A binder for this site on the DUF3601 domain-containing protein of Sphingobium yanoikuyae faced a mixed chemical problem. Aromatic and aliphatic side chains lay among histidines and charges of both signs, on strands and adjoining loops, so nonpolar surface had to be covered without stranding polar groups. The binder was a 118-residue nanobody. All structures were predicted, and every effect rested on a computed score for the interface, with no confirmation by experiment.

Target sequence: MAANRRYMVVSEFVDFDGHVHREGEAWTFLGASYLPYDDGQSLFVSPDGKSEWHIRLQWRPDAQGHILDHFERYVQLEEVG

Starting nanobody: QVQLVQSGGGLVQAGGSLRLSCAASVRIDSNYDMGWYRQAPGKQRELVADILSSGNIYYADSGKGRFTISRDNAKNTVYLQMNRLKPEDTAVYYCHATEVGPLRPIAWGQGTQVTVSS

This is the structural model for those sequences.
Amino acid sequence: MAANRRYMVVSEFVDFDGHVHREGEAWTFLGASYLPYDDGQSLFVSPDGKSEWHIRLQWRPDAQGHILDHFERYVQLEEVG
Amino acid sequence: QVQLVQSGGGLVQAGGSLRLSCAASVRIDSNYDMGWYRQAPGKQRELVADILSSGNIYYADSGKGRFTISRDNAKNTVYLQMNRLKPEDTAVYYCHATEVGPLRPIAWGQGTQVTVSS
């Protein structure tokens, strides 16, 4: 994913914290970070340019590993420039 | 919206110490994870240390054994004590406060430059 580009959820998924990201949810991607203590993938996003959300996913088969391995099936660039 | 104000950075010689502070401008509930990230030029922002609302503390390997995070809930302030600093610790340090729960709203401090000279 590229920083400062707008993305949209195109297939529903549940993150590490149990929040459901429904189809049509959109935000600007600000950056990502790996969290070694959880095998975690953090996404930092802004839905409105004023607030920021910390979406957490975990690199484990029994968690969000399938989402991370196929992320383009869940989240896609909203604006094609 | 939580506002975070940082202090305590600056220029220090290798082997030296700095203490970073991050104070919230409004009262923060016990439902916040707090911590520190850093960003060097040309690199992505990376975790330095987290102190979770549970009290659990995590350190990135780069600062483990040299850095200590602590939290004073009465003052709505988190601290990062950085000892035995190295030139590779040079970065802008950002504190965060992240609300525990759905969406995980996160607020960042304004950033504090830490420069470690040899």

Numbering ran sequentially along each chain, without an antibody scheme. Initially, the binder's CDR3 lay against target D17, H19, F44, R56 and the E52–H54 strand, while its framework and CDR2 met target L35, Y37, F44 and E52. Each variant was built on and compared with the baseline, the best design up to that point.

## Variant 1: I106N

Binder I106, in CDR3, packed against target F44, E52, W53 and H54 and shared a backbone hydrogen bond with E52. With asparagine there, predicted binding was weaker. No reliable pose emerged, and a polar amide probably suited this largely aromatic patch poorly. The baseline was kept.

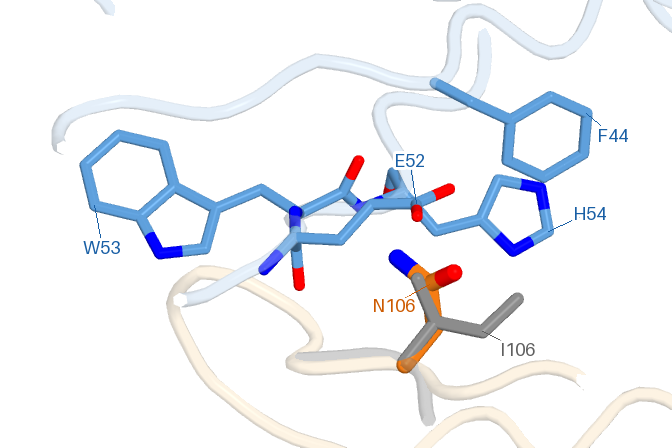
I106N beside target F44, E52, W53 and H54, with the old side chain gray, the new one orange and target residues blue. Only one of the repeated predictions is pictured each time, with dashes for its possible hydrogen bonds; a bond that most other predictions lack is treated as absent in the text.

## Variant 2: L103I and R104D

In CDR3, L103 rested on target H19 and W53. R104 contacted target D17, H54 and R56, forming a salt bridge with D17 and a backbone hydrogen bond with H54. Predicted affinity fell sharply for this pair of replacements, which was discarded. The binding mode was uncertain. Aspartate could have repelled D17, although L103I may also have contributed.

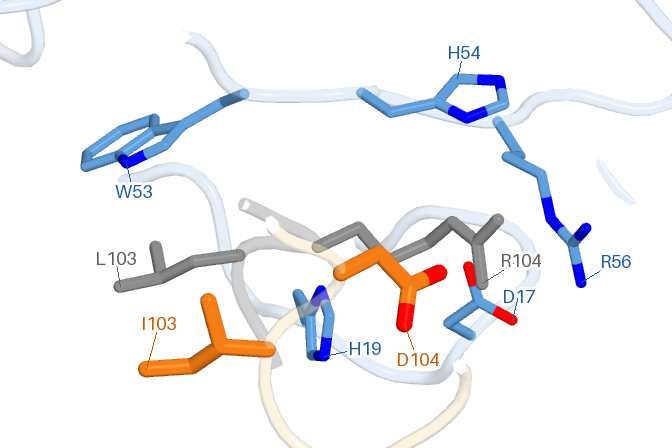
L103I and R104D with target D17, H19, W53, H54 and R56.

## Variant 3: R104S

Here serine alone replaced the arginine that paired with target D17 and lay near the like-charged R56. The variant was inferior by the score and could not be placed with confidence. Losing the salt bridge and the long side chain's packing apparently outweighed any relief of repulsion from R56. Arginine stayed.

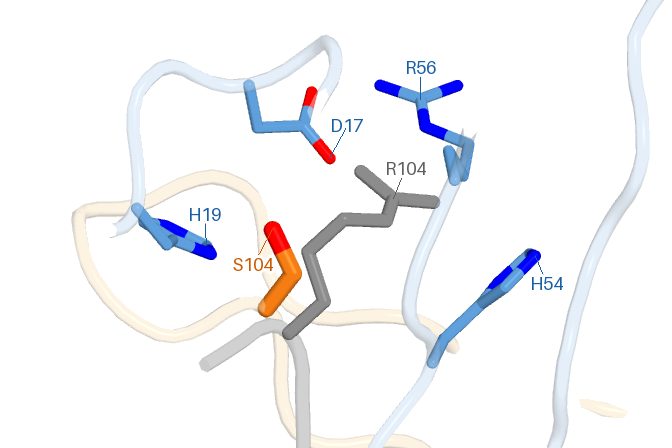
R104S with target D17, H19, H54 and R56.

## Variant 4: D50Y and P102S

D50, in CDR2, hydrogen-bonded to target Y37, while P102, in CDR3, only grazed target H19. The predicted effect of replacing both was strongly negative, and neither change was kept. No dependable pose was obtained. Tyrosine may have crowded the hydrogen-bond partner, or serine may have loosened the loop.

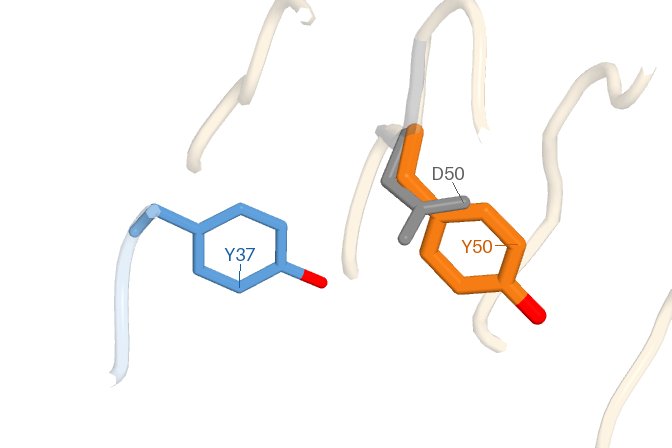
D50Y near target Y37, with the variant superimposed on the baseline pose.

## Variant 5: V100L and L103P

Both replacements lay in CDR3, where V100 had no consistent target contact and L103 packed against target H19 and W53. Predicted affinity rose, and this variant became the baseline. L100 likewise made no lasting contact. P103 retained only W53, while R104 gained a further hydrogen bond to the backbone of target H54. Proline may have stiffened the loop in a useful shape, but its contribution was not separated from that of L100.

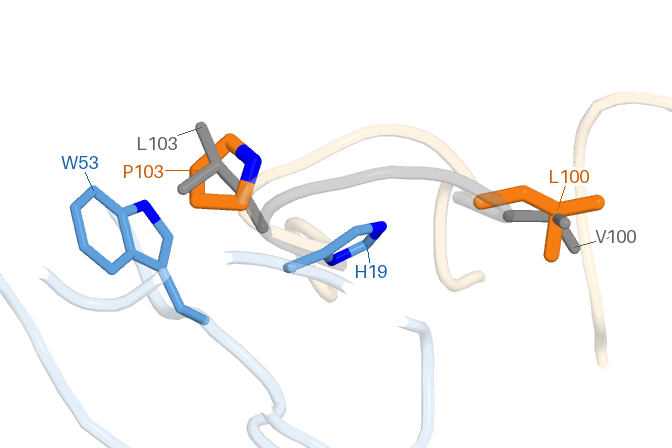
V100L and L103P with target H19 and W53.

## Variant 6: I106V

This replacement removed one carbon from the side chain that touched target F44, E52, W53 and H54. The result was superior by the score and was carried forward. V106 kept the backbone bond to E52 but packed only against H54, and R104 now reached target H19. A smaller residue that remained nonpolar and β-branched may have let the loop settle more comfortably along the strand.

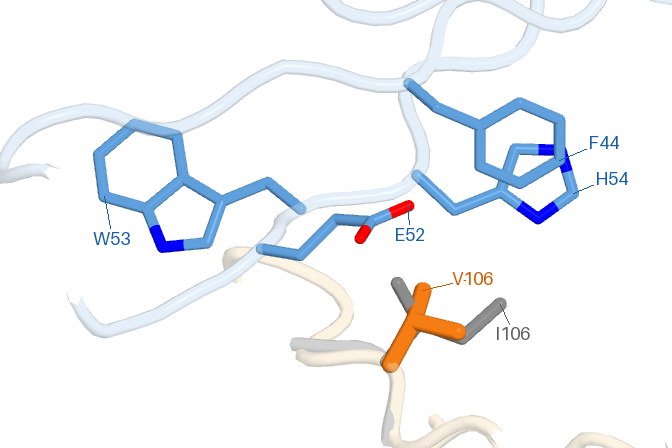
I106V with target F44, E52, W53 and H54.

## Variant 7: L52Y and Y58M

In CDR2, L52 brushed target Y37 and Y58 packed against it. Replacing them with tyrosine and methionine weakened predicted binding, so the baseline stood. M58 still contacted target Y37, but Y52 found no stable partner and the hydrogen bond from D50 disappeared. Together, the changes seemed to disturb the arrangement around the target tyrosine.

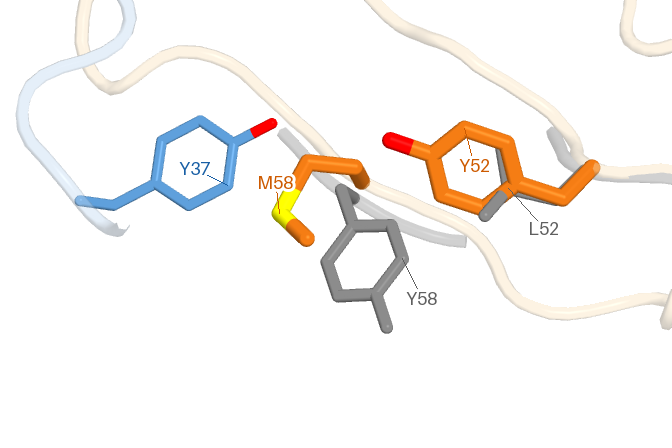
L52Y and Y58M around target Y37.

## Variant 8: V106P

Binder V106 lay against target H54 and was hydrogen-bonded to target E52, backbone to backbone. Proline brought a steep fall in predicted affinity and was rejected. The pose was unresolved. Because proline lacks an amide hydrogen and restricts the backbone, it probably disrupted pairing with the target strand.

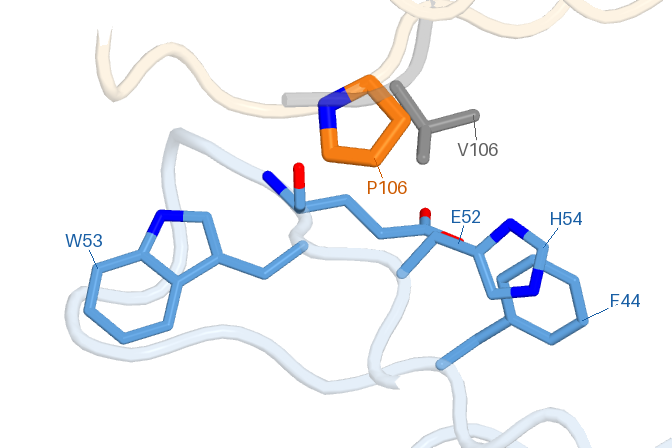
V106P overlaid on the baseline pose, with target F44, E52, W53 and H54.

## Variant 9: T98Y and L100S

These CDR3 positions made only marginal contact, T98 with target H54 and L100 with target H19. The double variant was far inferior by the score and was set aside. It yielded no trustworthy pose. Such light contacts did not explain the loss, which may have arisen from a change in loop shape.

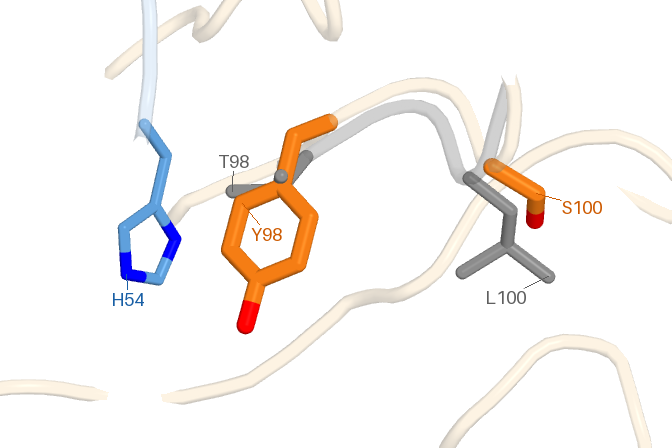
T98Y and L100S, shown with target H54.

## Variant 10: T98I

Isoleucine replaced the threonine that skimmed target H54, preserving β-branching but removing the hydroxyl. Predicted binding was much weaker, and threonine was retained. I98 packed against H54, and V106 reached target F44 and E52. However, framework R45 lost a backbone hydrogen bond to target S33, and R104 traded its extra bond to the H54 backbone for another to that residue. The added packing appeared to come with an unfavorable shift of the interface.

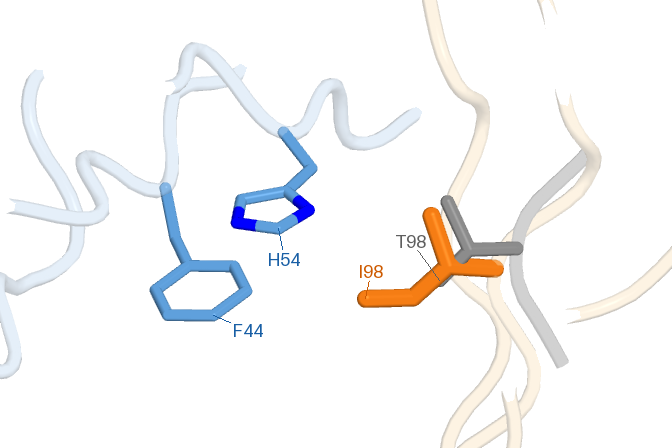
T98I with target F44 and H54.

## Variant 11: T98R and P103E

Charges were introduced at T98, at the edge of target H54, and at P103, which rested on target W53. The predicted effect was markedly negative, leaving the baseline unchanged. With no credible pose, the cause remained open. Arginine might have been repelled by target R56, and glutamate was a poor substitute for a nonpolar ring against tryptophan.

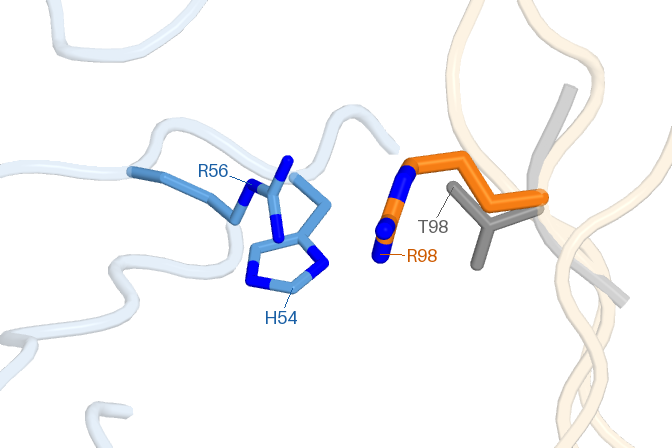
T98R placed on the baseline pose, near target H54 and R56.

## Variant 12: T98S

Serine kept the hydroxyl of T98, beside target H54, and dropped its methyl group. Predicted affinity fell substantially, and the replacement was not adopted. S98 hydrogen-bonded to H54 and the G101 backbone to target H19, but the same two bonds were lost as with isoleucine. Position 98 thus seemed to need both the shape and the polarity of threonine, perhaps to support CDR3.

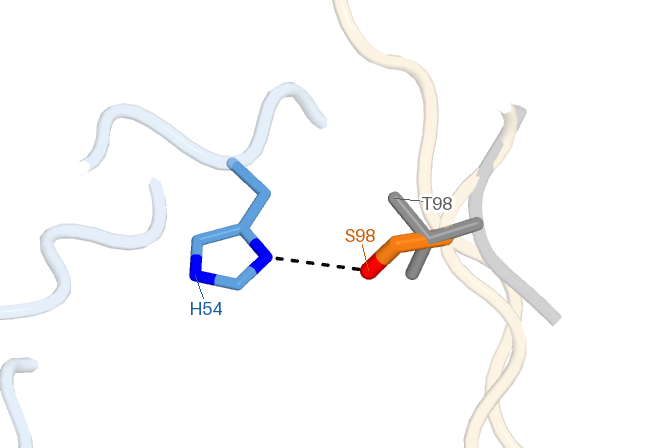
T98S beside target H54.

## Variant 13: L52Y and Y58V

Tyrosine again replaced L52, which lightly touched target Y37, while valine replaced Y58, which packed against that ring. The variant proved greatly inferior by the score and was dropped. V58 contacted target L35 instead, and Y52 grazed target R56. L47 and D50 both lost target Y37. R45 exchanged its bond to target S33 for a salt bridge with E52, and R104 gained a bond to H54. Valine fared worse than methionine had alongside Y52, probably because it was too short to cover target Y37.

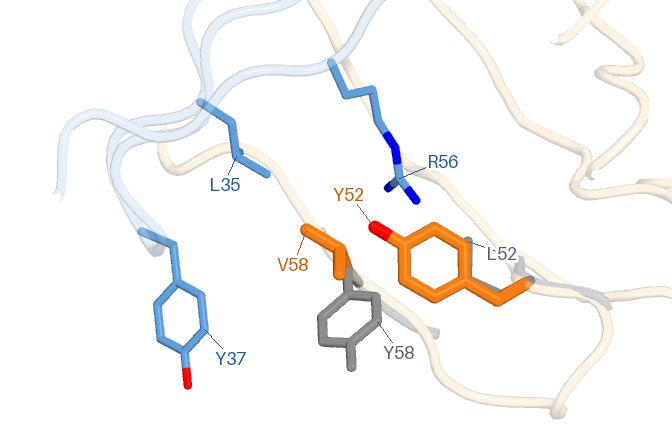
L52Y and Y58V with target L35, Y37 and R56.

## Variant 14: Y58F and P102R

Y58, against target Y37, lost its hydroxyl, and P102, by then packed on target H19, became arginine. Predicted binding weakened considerably, so both original residues remained. The complex was not confidently modelled. Removing proline was the more drastic chemical change, but a role for the hydroxyl could not be excluded.

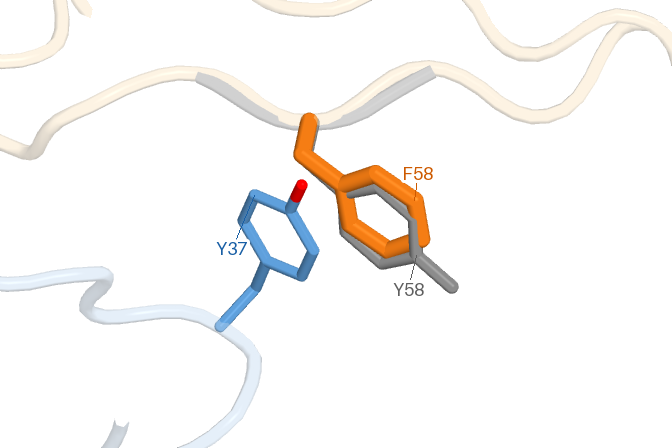
Y58F beside target Y37, superimposed on the baseline pose.

## Variant 15: G101V and V106I

G101, in CDR3, just reached target H19, and V106 lay against target H54 with its backbone bonded to E52. Enlarging both had a large negative predicted effect, and the pair was abandoned. No pose was well supported. The return to isoleucine undid an earlier gain, and valine may have strained a turn suited to glycine.

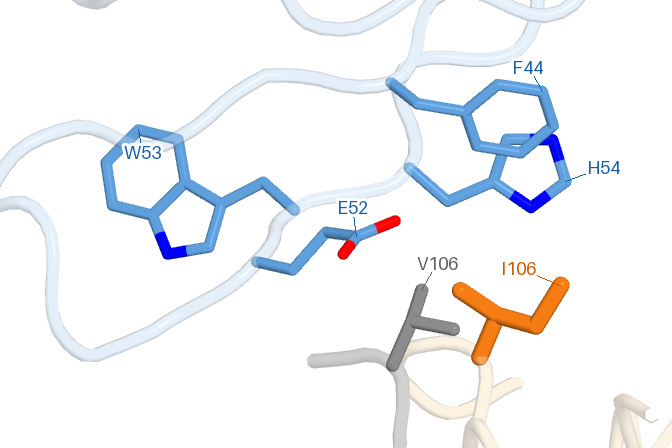
V106I with target F44, E52, W53 and H54.

## Variant 16: G101Y

Tyrosine alone replaced the glycine bordering target H19. Predicted affinity dropped a long way, and glycine was kept. Y101 made no persistent target contact. R104 lost H19 and exchanged its extra bond to the H54 backbone for another to that residue, while V106 gained packing on target F44 and E52. These shifts suggested a reshaped loop, consistent with a need for glycine's backbone freedom.

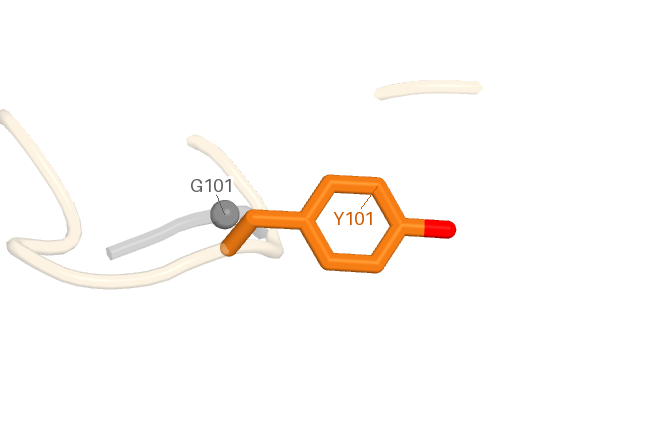
G101Y, with no target residue close enough to be drawn.

## Variant 17: R104K and P105G

R104 contacted target D17, H19, H54 and R56, including the salt bridge to D17, while P105 only brushed target E52 and W53. With lysine and glycine, predicted binding was far weaker, and the baseline held. No convincing pose was found. Lysine preserved the charge but not arginine's flat, hydrogen-bonding group, and glycine added flexibility. Either could have been responsible.

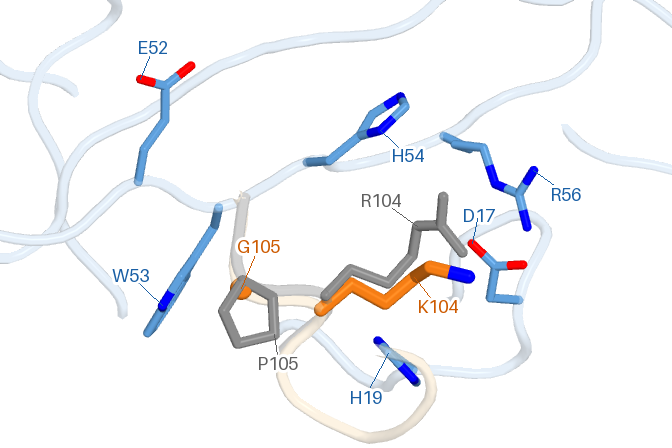
R104K and P105G with target D17, H19, E52, W53, H54 and R56.

## Variant 18: P105R

Arginine replaced the CDR3 proline at the fringe of target E52 and W53. The predicted effect was positive, and the replacement joined the baseline. R105 touched the same residues just as lightly. V106 gained target F44, whereas L47 lost target L35 and R104 lost H19 and its extra bond to the H54 backbone. The contacts did not clearly explain the gain, though attraction to E52 was plausible.

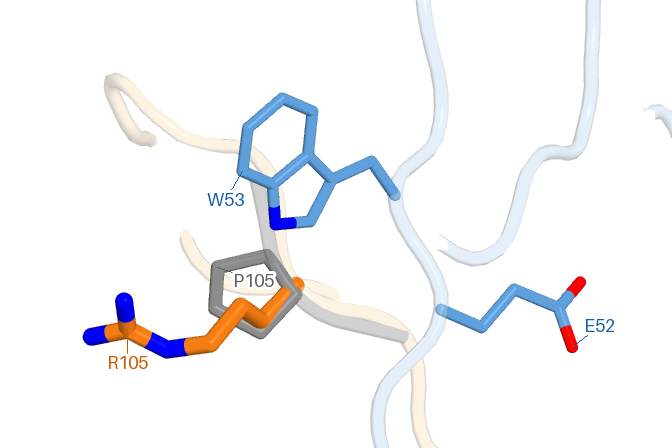
P105R with target E52 and W53.

## The resulting design

The best design carried V100L, L103P, P105R and I106V. It was far superior to the starting nanobody by the score, and its interface was predicted with confidence.

Final sequence: QVQLVQSGGGLVQAGGSLRLSCAASVRIDSNYDMGWYRQAPGKQRELVADILSSGNIYYADSGKGRFTISRDNAKNTVYLQMNRLKPEDTAVYYCHATELGPPRRVAWGQGTQVTVSS

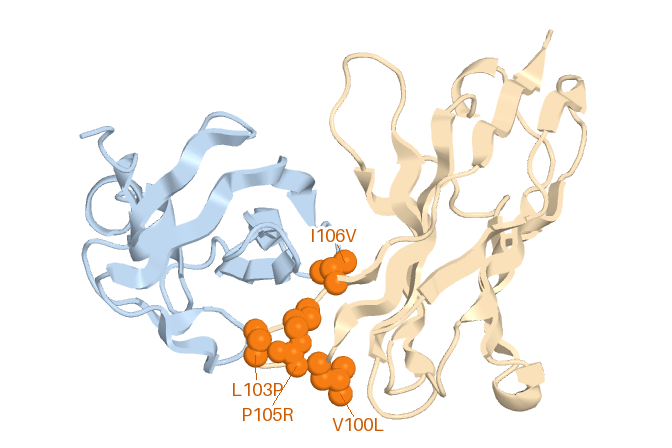
The final complex, with the target pale blue, the binder pale orange and side chains that differ from the start as orange spheres.

## What the predictions favored

The predictions favored a CDR3 paired with the target strand through backbone hydrogen bonds, from binder 104 to H54 and from binder 106 to E52. Arginine suited 104, where it bridged to target D17. Position 106 did best with compact, nonpolar valine and poorly with asparagine or proline. Prolines at 102 and 103 covered target H19 and W53, although neither was tested alone, and arginine was preferred to proline at 105.

Around this loop, binder Y37 and W108 packed on target F44, W108 hydrogen-bonded to target E52, and R45 bonded to target S33. These framework positions were never varied. Binder L47, D50 and Y58 surrounded target Y37, and every variant that altered D50 or Y58, always with a second replacement, was inferior by the score.

The predictions also argued against replacing T98 or G101. Both had little direct contact but appeared to maintain the loop's shape, and neither extra packing nor new hydrogen bonds compensated for their loss.